The target was a DUF4387 domain-containing protein.

Target sequence: MSKLGDIAVKVRSKNAGPFWLTVDIFCGTPAVFSQVCGSITSDRVAVLFKADPAVVDRYEMPSLNVLKLSLPRPAIQGTREDRDMHGASFAALVAELDV

Starting nanobody binder, numbered sequentially along the chain: EVQLLESGGGEVQPGGSLRLSCAASGFTFSDFRHSWYRQAPGKQREWVSTINRKGYALYAESVKGRFTISRDNAKNTLYLQMSSLRAEDTAVYYCAAYDPMILSDSPDLGDESLYWGQGTLVTVKP

Structure prediction before any mutation:
């Protein structure tokens, strides 16, 4: 088992409008893209962010070898987890998933 | 070319209802996340509601329970059903579309990644 962050070129996250989060997994090659798309589902990402899978938009972009997940931003302000979730923390959580 | 055209604005009495429409062209409407914003005189533009590809909607607290966003992918049209209108709802309402092809490593991602309509005026009489 490999961690996503060890096989992807990069995992990036950014706010994408009010209350929305986008995470992009840059896979680098078609082989890694296929492996990542087979493993990283909307359900797994929803569980990670404590969200309903029905709210997660998932875009497979084979021409770029990118998997995009877009969801409502978690509302966890004022907690210890909130301090860990600043900016790049969302991508870091996704990068820890096993593939 | 991307175009967003709002309609349905007008004057209404307090407690009344209006339905706004936004006709879209020049992109694959069904792939985009869509929003309504509004701007009252002398105020900054504020977010009202967003609907994603799956139909999941979020609302600003000030409109929750009174406004309903919806989309018709077959007609490439976004809607905002407004009810129980109040004087503070008076504003120019804008529809907006968010392009999924703008990636998170782009400096263009953020509010600037949205396409905007020209707006439609809603006036709630005192």
């Amino acid at each position: 088992m490999s961690k996503l962050g060890d096989i992807a070129v990069k995992v990036r996250s950014k706010n994408a409008g009010p209350f929305w989060l986008t995470v992009d997994i840059f896979c680098g090659t078609p082989a890694v893209f296929s492996q990542v798309c087979g493993s990283i589902t909307s359900d797994r990402v929803a569980v990670l962010f404590k969200a309903d899978p029905a709210v997660v938009d998932r875009y497979e972009m084979p021409s770029l070898n990118v998997l995009k997940l877009s969801l409502p931003r978690p509302a966890i302000q004022g907690t210890r987890e909130d301090r860990d979730m600043h900016g790049a923390s969302f991508a870091a959580l996704v990068a820890e998933l096993d593939v | 070319e991307v175009q967003l055209l709002e309609s349905g604005g007008g004057e209404v009495q307090p407690g009344g209802s209006l339905r706004l429409s936004c006709a879209a062209s020049g992109f694959t409407f069904s792939d985009f996340r869509h929003s309504w914003y509004r701007q009252a005189p002398g105020k900054q533009r504020e977010w009202v509601s967003t609907i994603n590809r799956k139909g999941y909607a979020l609302y600003a607290e000030s409109v929750k329970g009174r406004f309903t966003i919806s989309r018709d992918n077959a007609k490439n049209t976004l809607y905002l059903q407004m009810s129980s209108l109040r004087a503070e709802d008076t504003a120019v309402y804008y529809c907006a579309a968010y392009d999924p092809m703008i990636l998170s490593d782009s400096p263009d991602l953020g509010d600037e990644s949205l396409y905007w309509g020209q707006g439609t005026l809603v006036t709630v009489k005192p």

All structures and binding effects described here were predicted by computation, and none was measured.

## Variant 1: position 109

Aspartate in place of the binder's Leu109, in CDR3, decreased predicted affinity. Both side chains lay against target Lys14, but the new carboxylate formed no salt bridge with it. Nearby, binder Ser104 rearranged its hydrogen bonds and lost its packing on target Arg12 and Ser13, which may have outweighed a new salt bridge from binder Asp105 to Arg12.

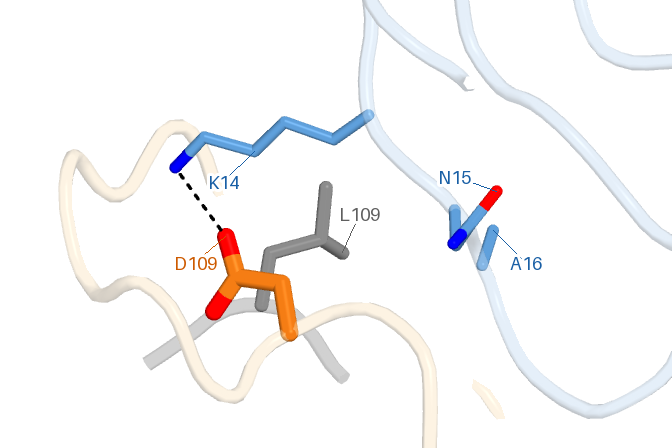
Aspartate (new, orange) in place of Leu109 (old, gray), with target Lys14, Asn15 and Ala16 (blue). The close-ups each come from a single predicted structure, whose polar contacts are dashed; the text follows the consensus of the predictions, so the two can differ.

## Variant 2: positions 33 and 107

Proline in place of Arg33 (CDR1), with aspartate in place of Pro107 (CDR3), decreased predicted affinity sharply and left no reliable binding orientation. Arg33 had rested on target Trp20 and hydrogen-bonded to target Ser70 and the Ala16 backbone, whereas Pro107 only grazed target Lys14. Losing the arginine was the likelier cause, though the swaps were not separated.

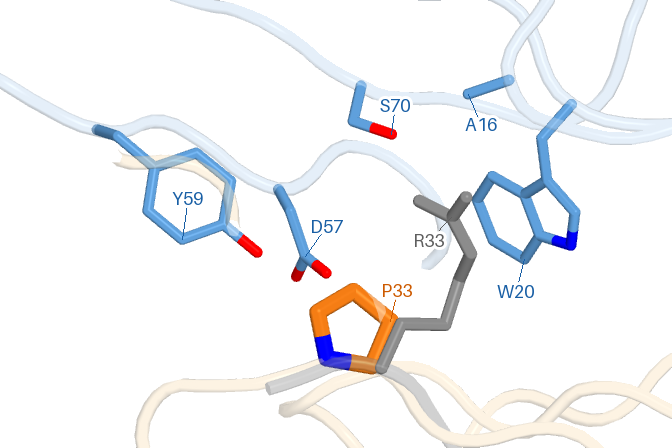
Proline in place of Arg33, with target Ala16, Trp20 and Ser70.

## Variant 3: position 100

With glutamine in place of Pro100 in CDR3, predicted affinity decreased. The amide hydrogen-bonded to target Tyr59 and Ser70, but the binder backbone at positions 100 and 102 lost its bonds to target Lys68. Proline's rigid ring probably held the loop in shape for those bonds.

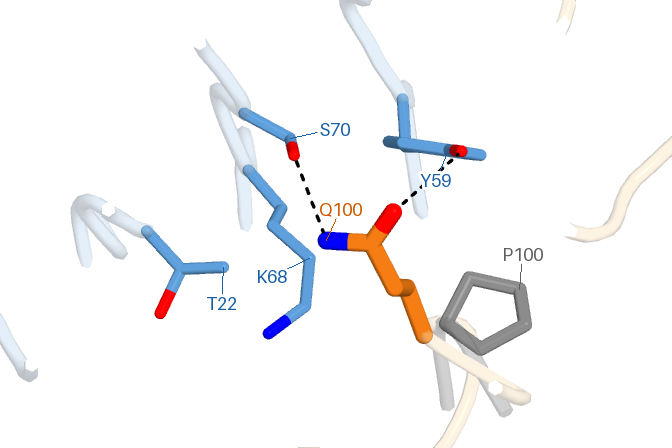
Glutamine in place of Pro100, with target Tyr59, Lys68 and Ser70.

## Variant 4: positions 53 and 56

Two CDR2 swaps, asparagine in place of Arg53 and methionine in place of Tyr56, increased predicted affinity. Arg53 had contacted target Asp57 and Tyr59, and Tyr56 had lain against target Trp20, Val55 and Pro72. Their replacements scarcely reached the target.

The binder shifted, however: its Arg33 gained a salt bridge to target Asp57, its Tyr37 met target Phe19, and its Thr50 hydrogen-bonded to target Trp20. This reseating may explain the gain, which could not be assigned to either swap alone. The variant became the parent sequence.

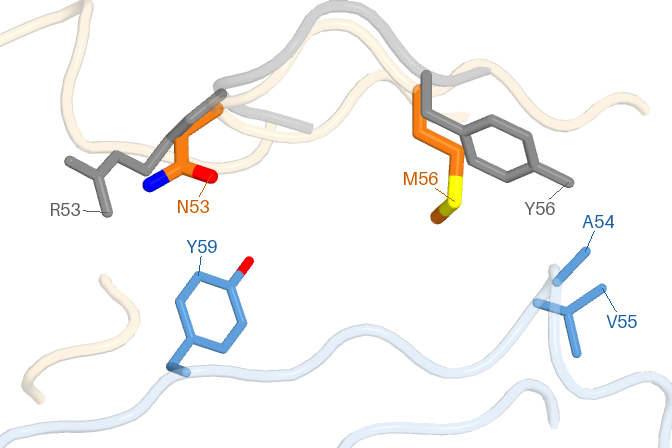
Asparagine in place of Arg53 and methionine in place of Tyr56, with target Ala54, Val55 and Tyr59 and the old binder superimposed on the new pose.

## Variant 5: position 113

Isoleucine in place of Ser113 in CDR3 caused a large decrease in predicted affinity, and the binder could not be placed with confidence. Serine had only brushed target Asn15, Ala16 and Gly17, so contacts explained little. A branched, nonpolar side chain may have suited the loop poorly.

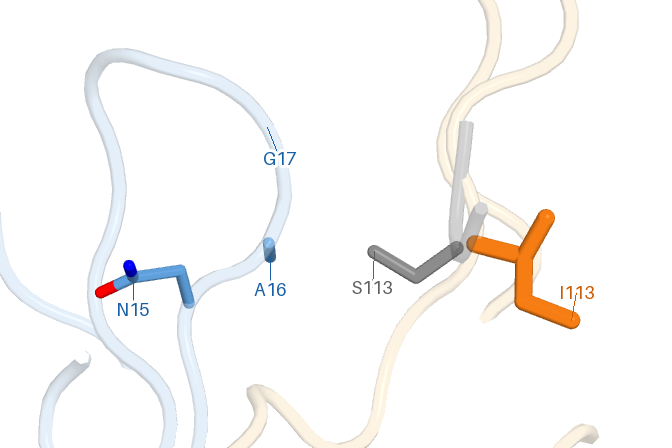
Isoleucine in place of Ser113, overlaid on the parent's pose beside target Asn15, Ala16 and Gly17.

## Variant 6: positions 56 and 113

Isoleucine in place of Met56, combined with alanine in place of Ser113, greatly decreased predicted affinity. Position 56 still skimmed target Ala54, while alanine made no lasting contact. Binder Tyr98 lost its hydrogen bond to target Lys68, and binder Met101 and Leu103 left target Leu64, suggesting an indirect disturbance of CDR3 by either or both swaps.

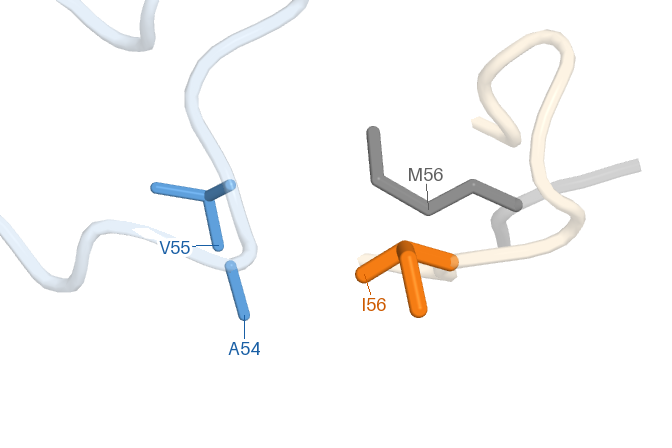
Isoleucine in place of Met56, with target Ala54 and Val55.

## Variant 7: position 100

Tryptophan in place of Pro100 decreased predicted affinity steeply. The large ring spread across target Asp57, Arg58, Tyr59, Lys68 and Ser70, but the backbone hydrogen bond to Lys68 disappeared, as it had with glutamine. The binder also shifted, losing contacts with target Phe19 and Trp20. Broader packing apparently could not replace proline's geometry.

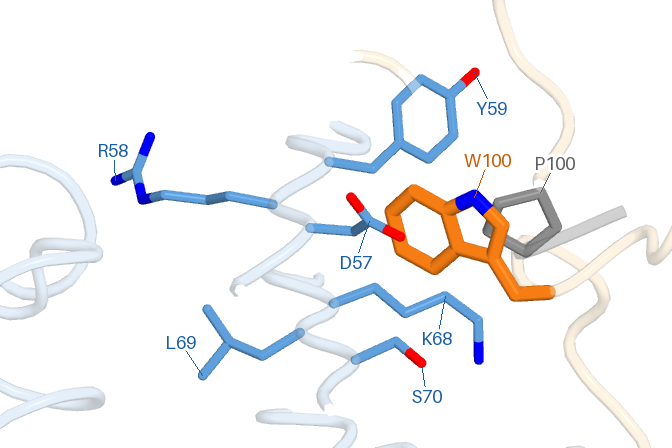
Tryptophan in place of Pro100, with target Asp57, Tyr59 and Lys68 and the old binder superimposed on the new pose.

## Variant 8: positions 52 and 100

With arginine in place of Asn52 (CDR2) and methionine in place of Pro100, predicted affinity decreased markedly. Arginine exchanged a hydrogen bond to target Asp57 for a salt bridge and also bonded to the target's Ala54 backbone. Methionine stayed against target Tyr59 but lost hold of Lys68. This echoed the other proline replacements, although arginine may have contributed.

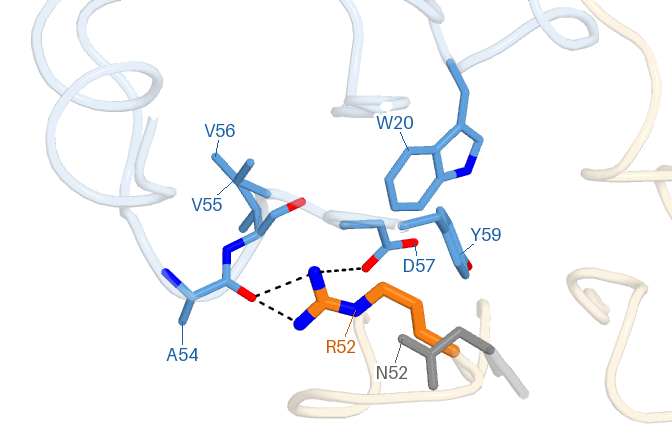
Arginine in place of Asn52, with target Trp20, Ala54 and Asp57.

## Variant 9: position 104

Glutamate in place of Ser104 in CDR3 greatly decreased predicted affinity, and no dependable complex emerged. Serine had nestled against target Arg12, Ser13 and Asp24, hydrogen-bonding to Asp24 through both backbone and hydroxyl. Glutamate was probably too long, and its charge may have repelled that aspartate.

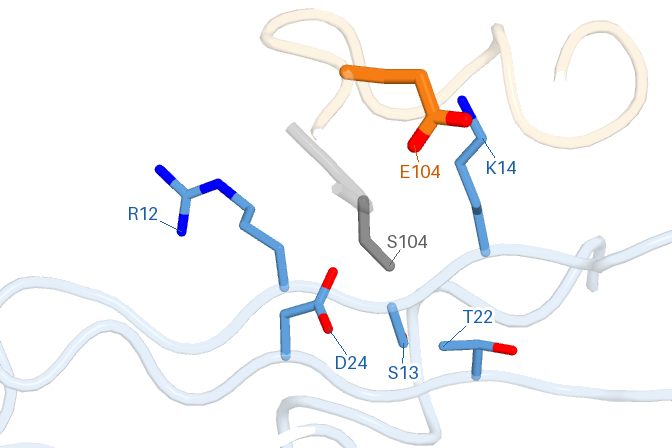
Glutamate in place of Ser104, overlaid on the parent's pose beside target Arg12, Ser13 and Asp24.

## Variant 10: position 104

Glutamine in place of Ser104 also brought a large decrease in predicted affinity. It reached target Lys14 and Thr22 and kept the backbone bond to target Asp24, but the side-chain bond was gone. Because glutamine is neutral, size and the missing hydroxyl seemed to explain the two results better than charge alone.

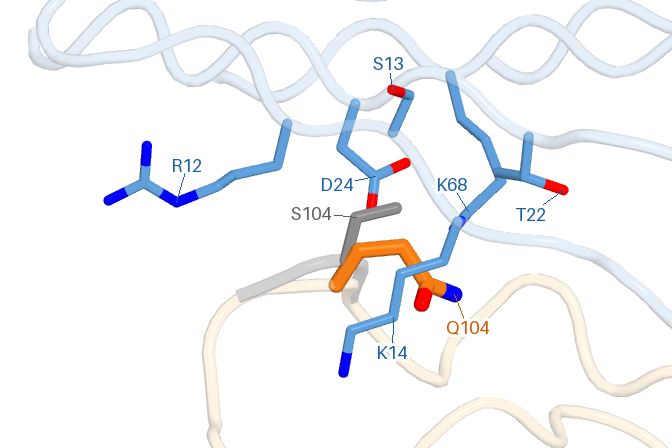
Glutamine in place of Ser104, with target Lys14, Thr22 and Asp24.

## Variant 11: positions 110 and 113

Serine in place of Gly110 and glycine in place of Ser113, both in CDR3, decreased predicted affinity. Neither new residue engaged the target consistently, yet binder Tyr98 and Pro100 each lost a contact with target Lys68. Relocating a flexible glycine may have altered the loop's preferred shape.

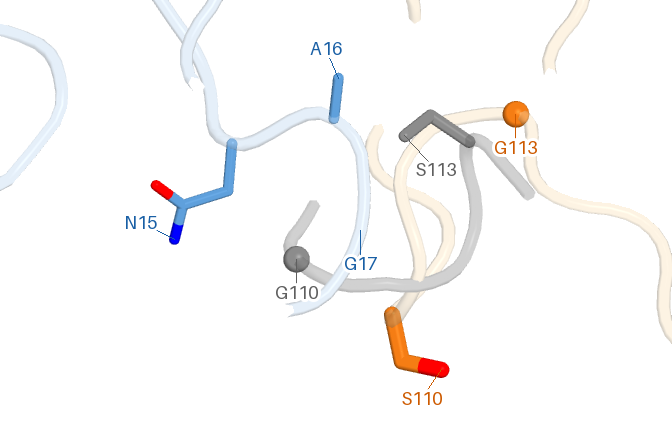
Serine in place of Gly110 and glycine in place of Ser113, with target Asn15, Ala16 and Gly17.

## Variant 12: positions 58 and 113

Asparagine in place of Leu58 (CDR2), with alanine in place of Ser113, decreased predicted affinity severely and left the binding mode uncertain. Leucine had covered target Trp20 and Val55, a nonpolar patch presumably ill suited to an amide. The alanine, present also in variant 6, could have shared responsibility.

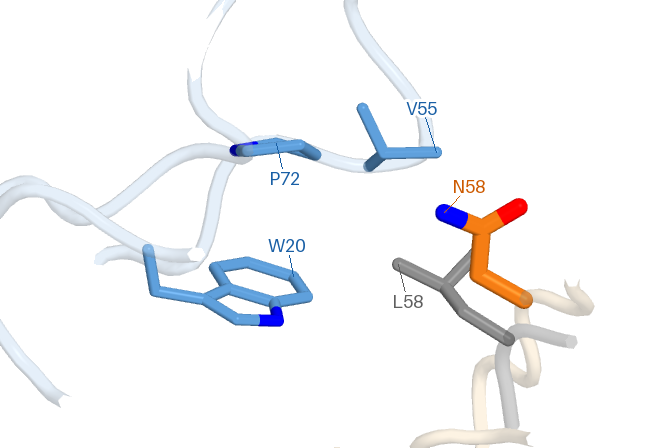
Asparagine in place of Leu58, with target Trp20, Val55 and Pro72.

## Variant 13: position 106

For threonine in place of Ser106 in CDR3, predicted affinity decreased. Both residues made only glancing contact with target Lys14. Binder Leu103 lost its packing on target Leu64, but the contacts did not reveal why an added methyl group mattered.

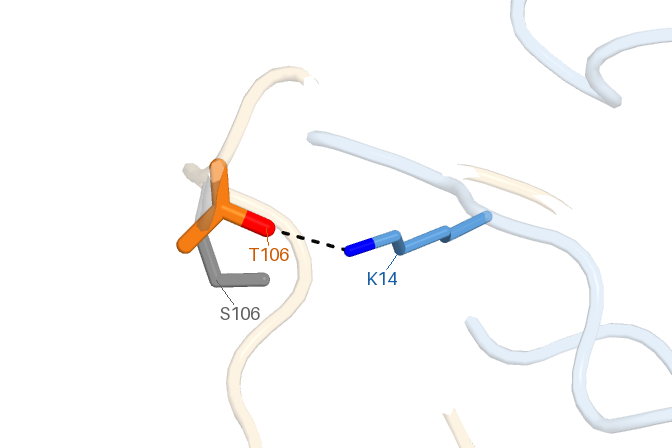
Threonine in place of Ser106, with target Lys14.

## Variant 14: position 50

Serine in place of Thr50 in CDR2 increased predicted affinity. Like threonine, it lay against target Trp20 and hydrogen-bonded to it, so the contacts did not account for the gain. Removing the methyl group may have eased the fit. The swap joined the parent sequence.

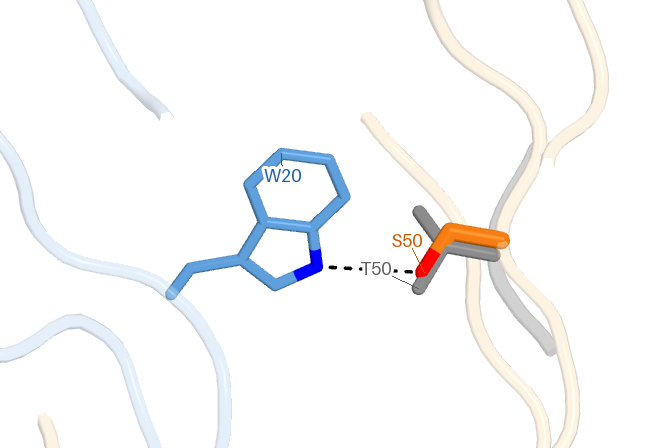
Serine in place of Thr50, with target Trp20.

## Variant 15: position 58

Phenylalanine in place of Leu58 decreased predicted affinity substantially. The ring kept leucine's contacts with target Trp20 and Val55 and added target Ala54 and Asp57. However, binder Ser50 stopped packing on Trp20, and CDR3 lost contacts with target Lys68 and Leu64. The extra bulk probably disturbed the wider fit.

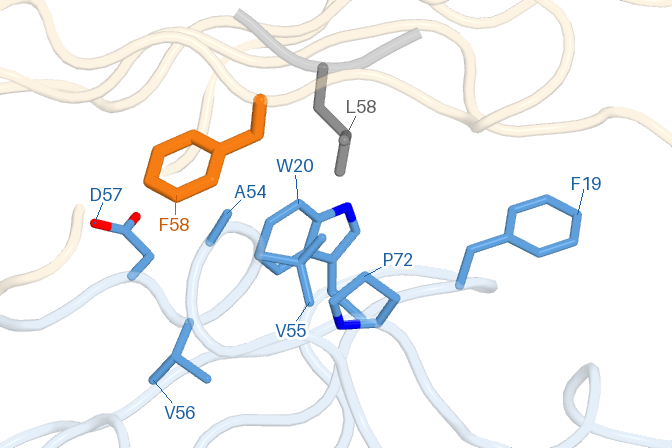
Phenylalanine in place of Leu58, with target Trp20, Ala54, Val55 and Asp57.

## Variant 16: positions 33 and 58

Glutamate in place of Arg33, together with phenylalanine in place of Leu58, sharply decreased predicted affinity and gave no trustworthy pose. Arginine had formed a salt bridge with target Asp57, which glutamate would be expected to repel. Phenylalanine had been costly by itself, so the charge reversal's share was unresolved.

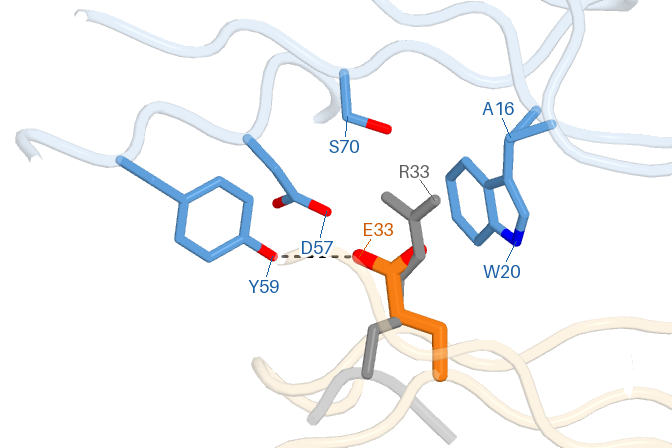
Glutamate in place of Arg33, with target Trp20, Asp57 and Ser70.

## What the predictions favored

The best design was variant 14, with serine in place of Thr50, asparagine in place of Arg53 and methionine in place of Tyr56. Its predicted affinity exceeded that of the starting binder, and its interface was modelled with moderate confidence.

Final sequence: EVQLLESGGGEVQPGGSLRLSCAASGFTFSDFRHSWYRQAPGKQREWVSSINNKGMALYAESVKGRFTISRDNAKNTLYLQMSSLRAEDTAVYYCAAYDPMILSDSPDLGDESLYWGQGTLVTVKP

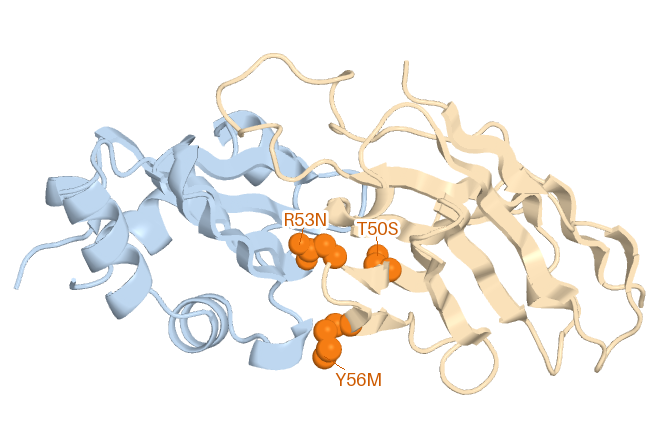
The final complex, with the target pale blue, the binder pale orange and the changed side chains as orange spheres.

The predictions favored a precisely shaped CDR3. Rigid Pro100 and nearby Ile102 offered their backbones to target Lys68, and the small hydroxyl side chain of Ser104 bonded to target Asp24. Nonpolar Met101 and Leu103 covered target Met61 and Leu64, while acidic Asp105 and Asp108 paired with target Lys10 and Lys14, although these four positions were never varied.

Around target Trp20, the preferred binder residues were positively charged Arg33, paired with target Asp57, small polar Ser50 and medium-sized, nonpolar Leu58. Serine was also favored at binder positions 106 and 113, despite minimal contact.

The predictions argued against replacing Pro100, lengthening residue 104, putting phenylalanine at 58 or making residue 109 acidic. Larger side chains repeatedly gained local contacts while established ones were lost and predicted affinity decreased.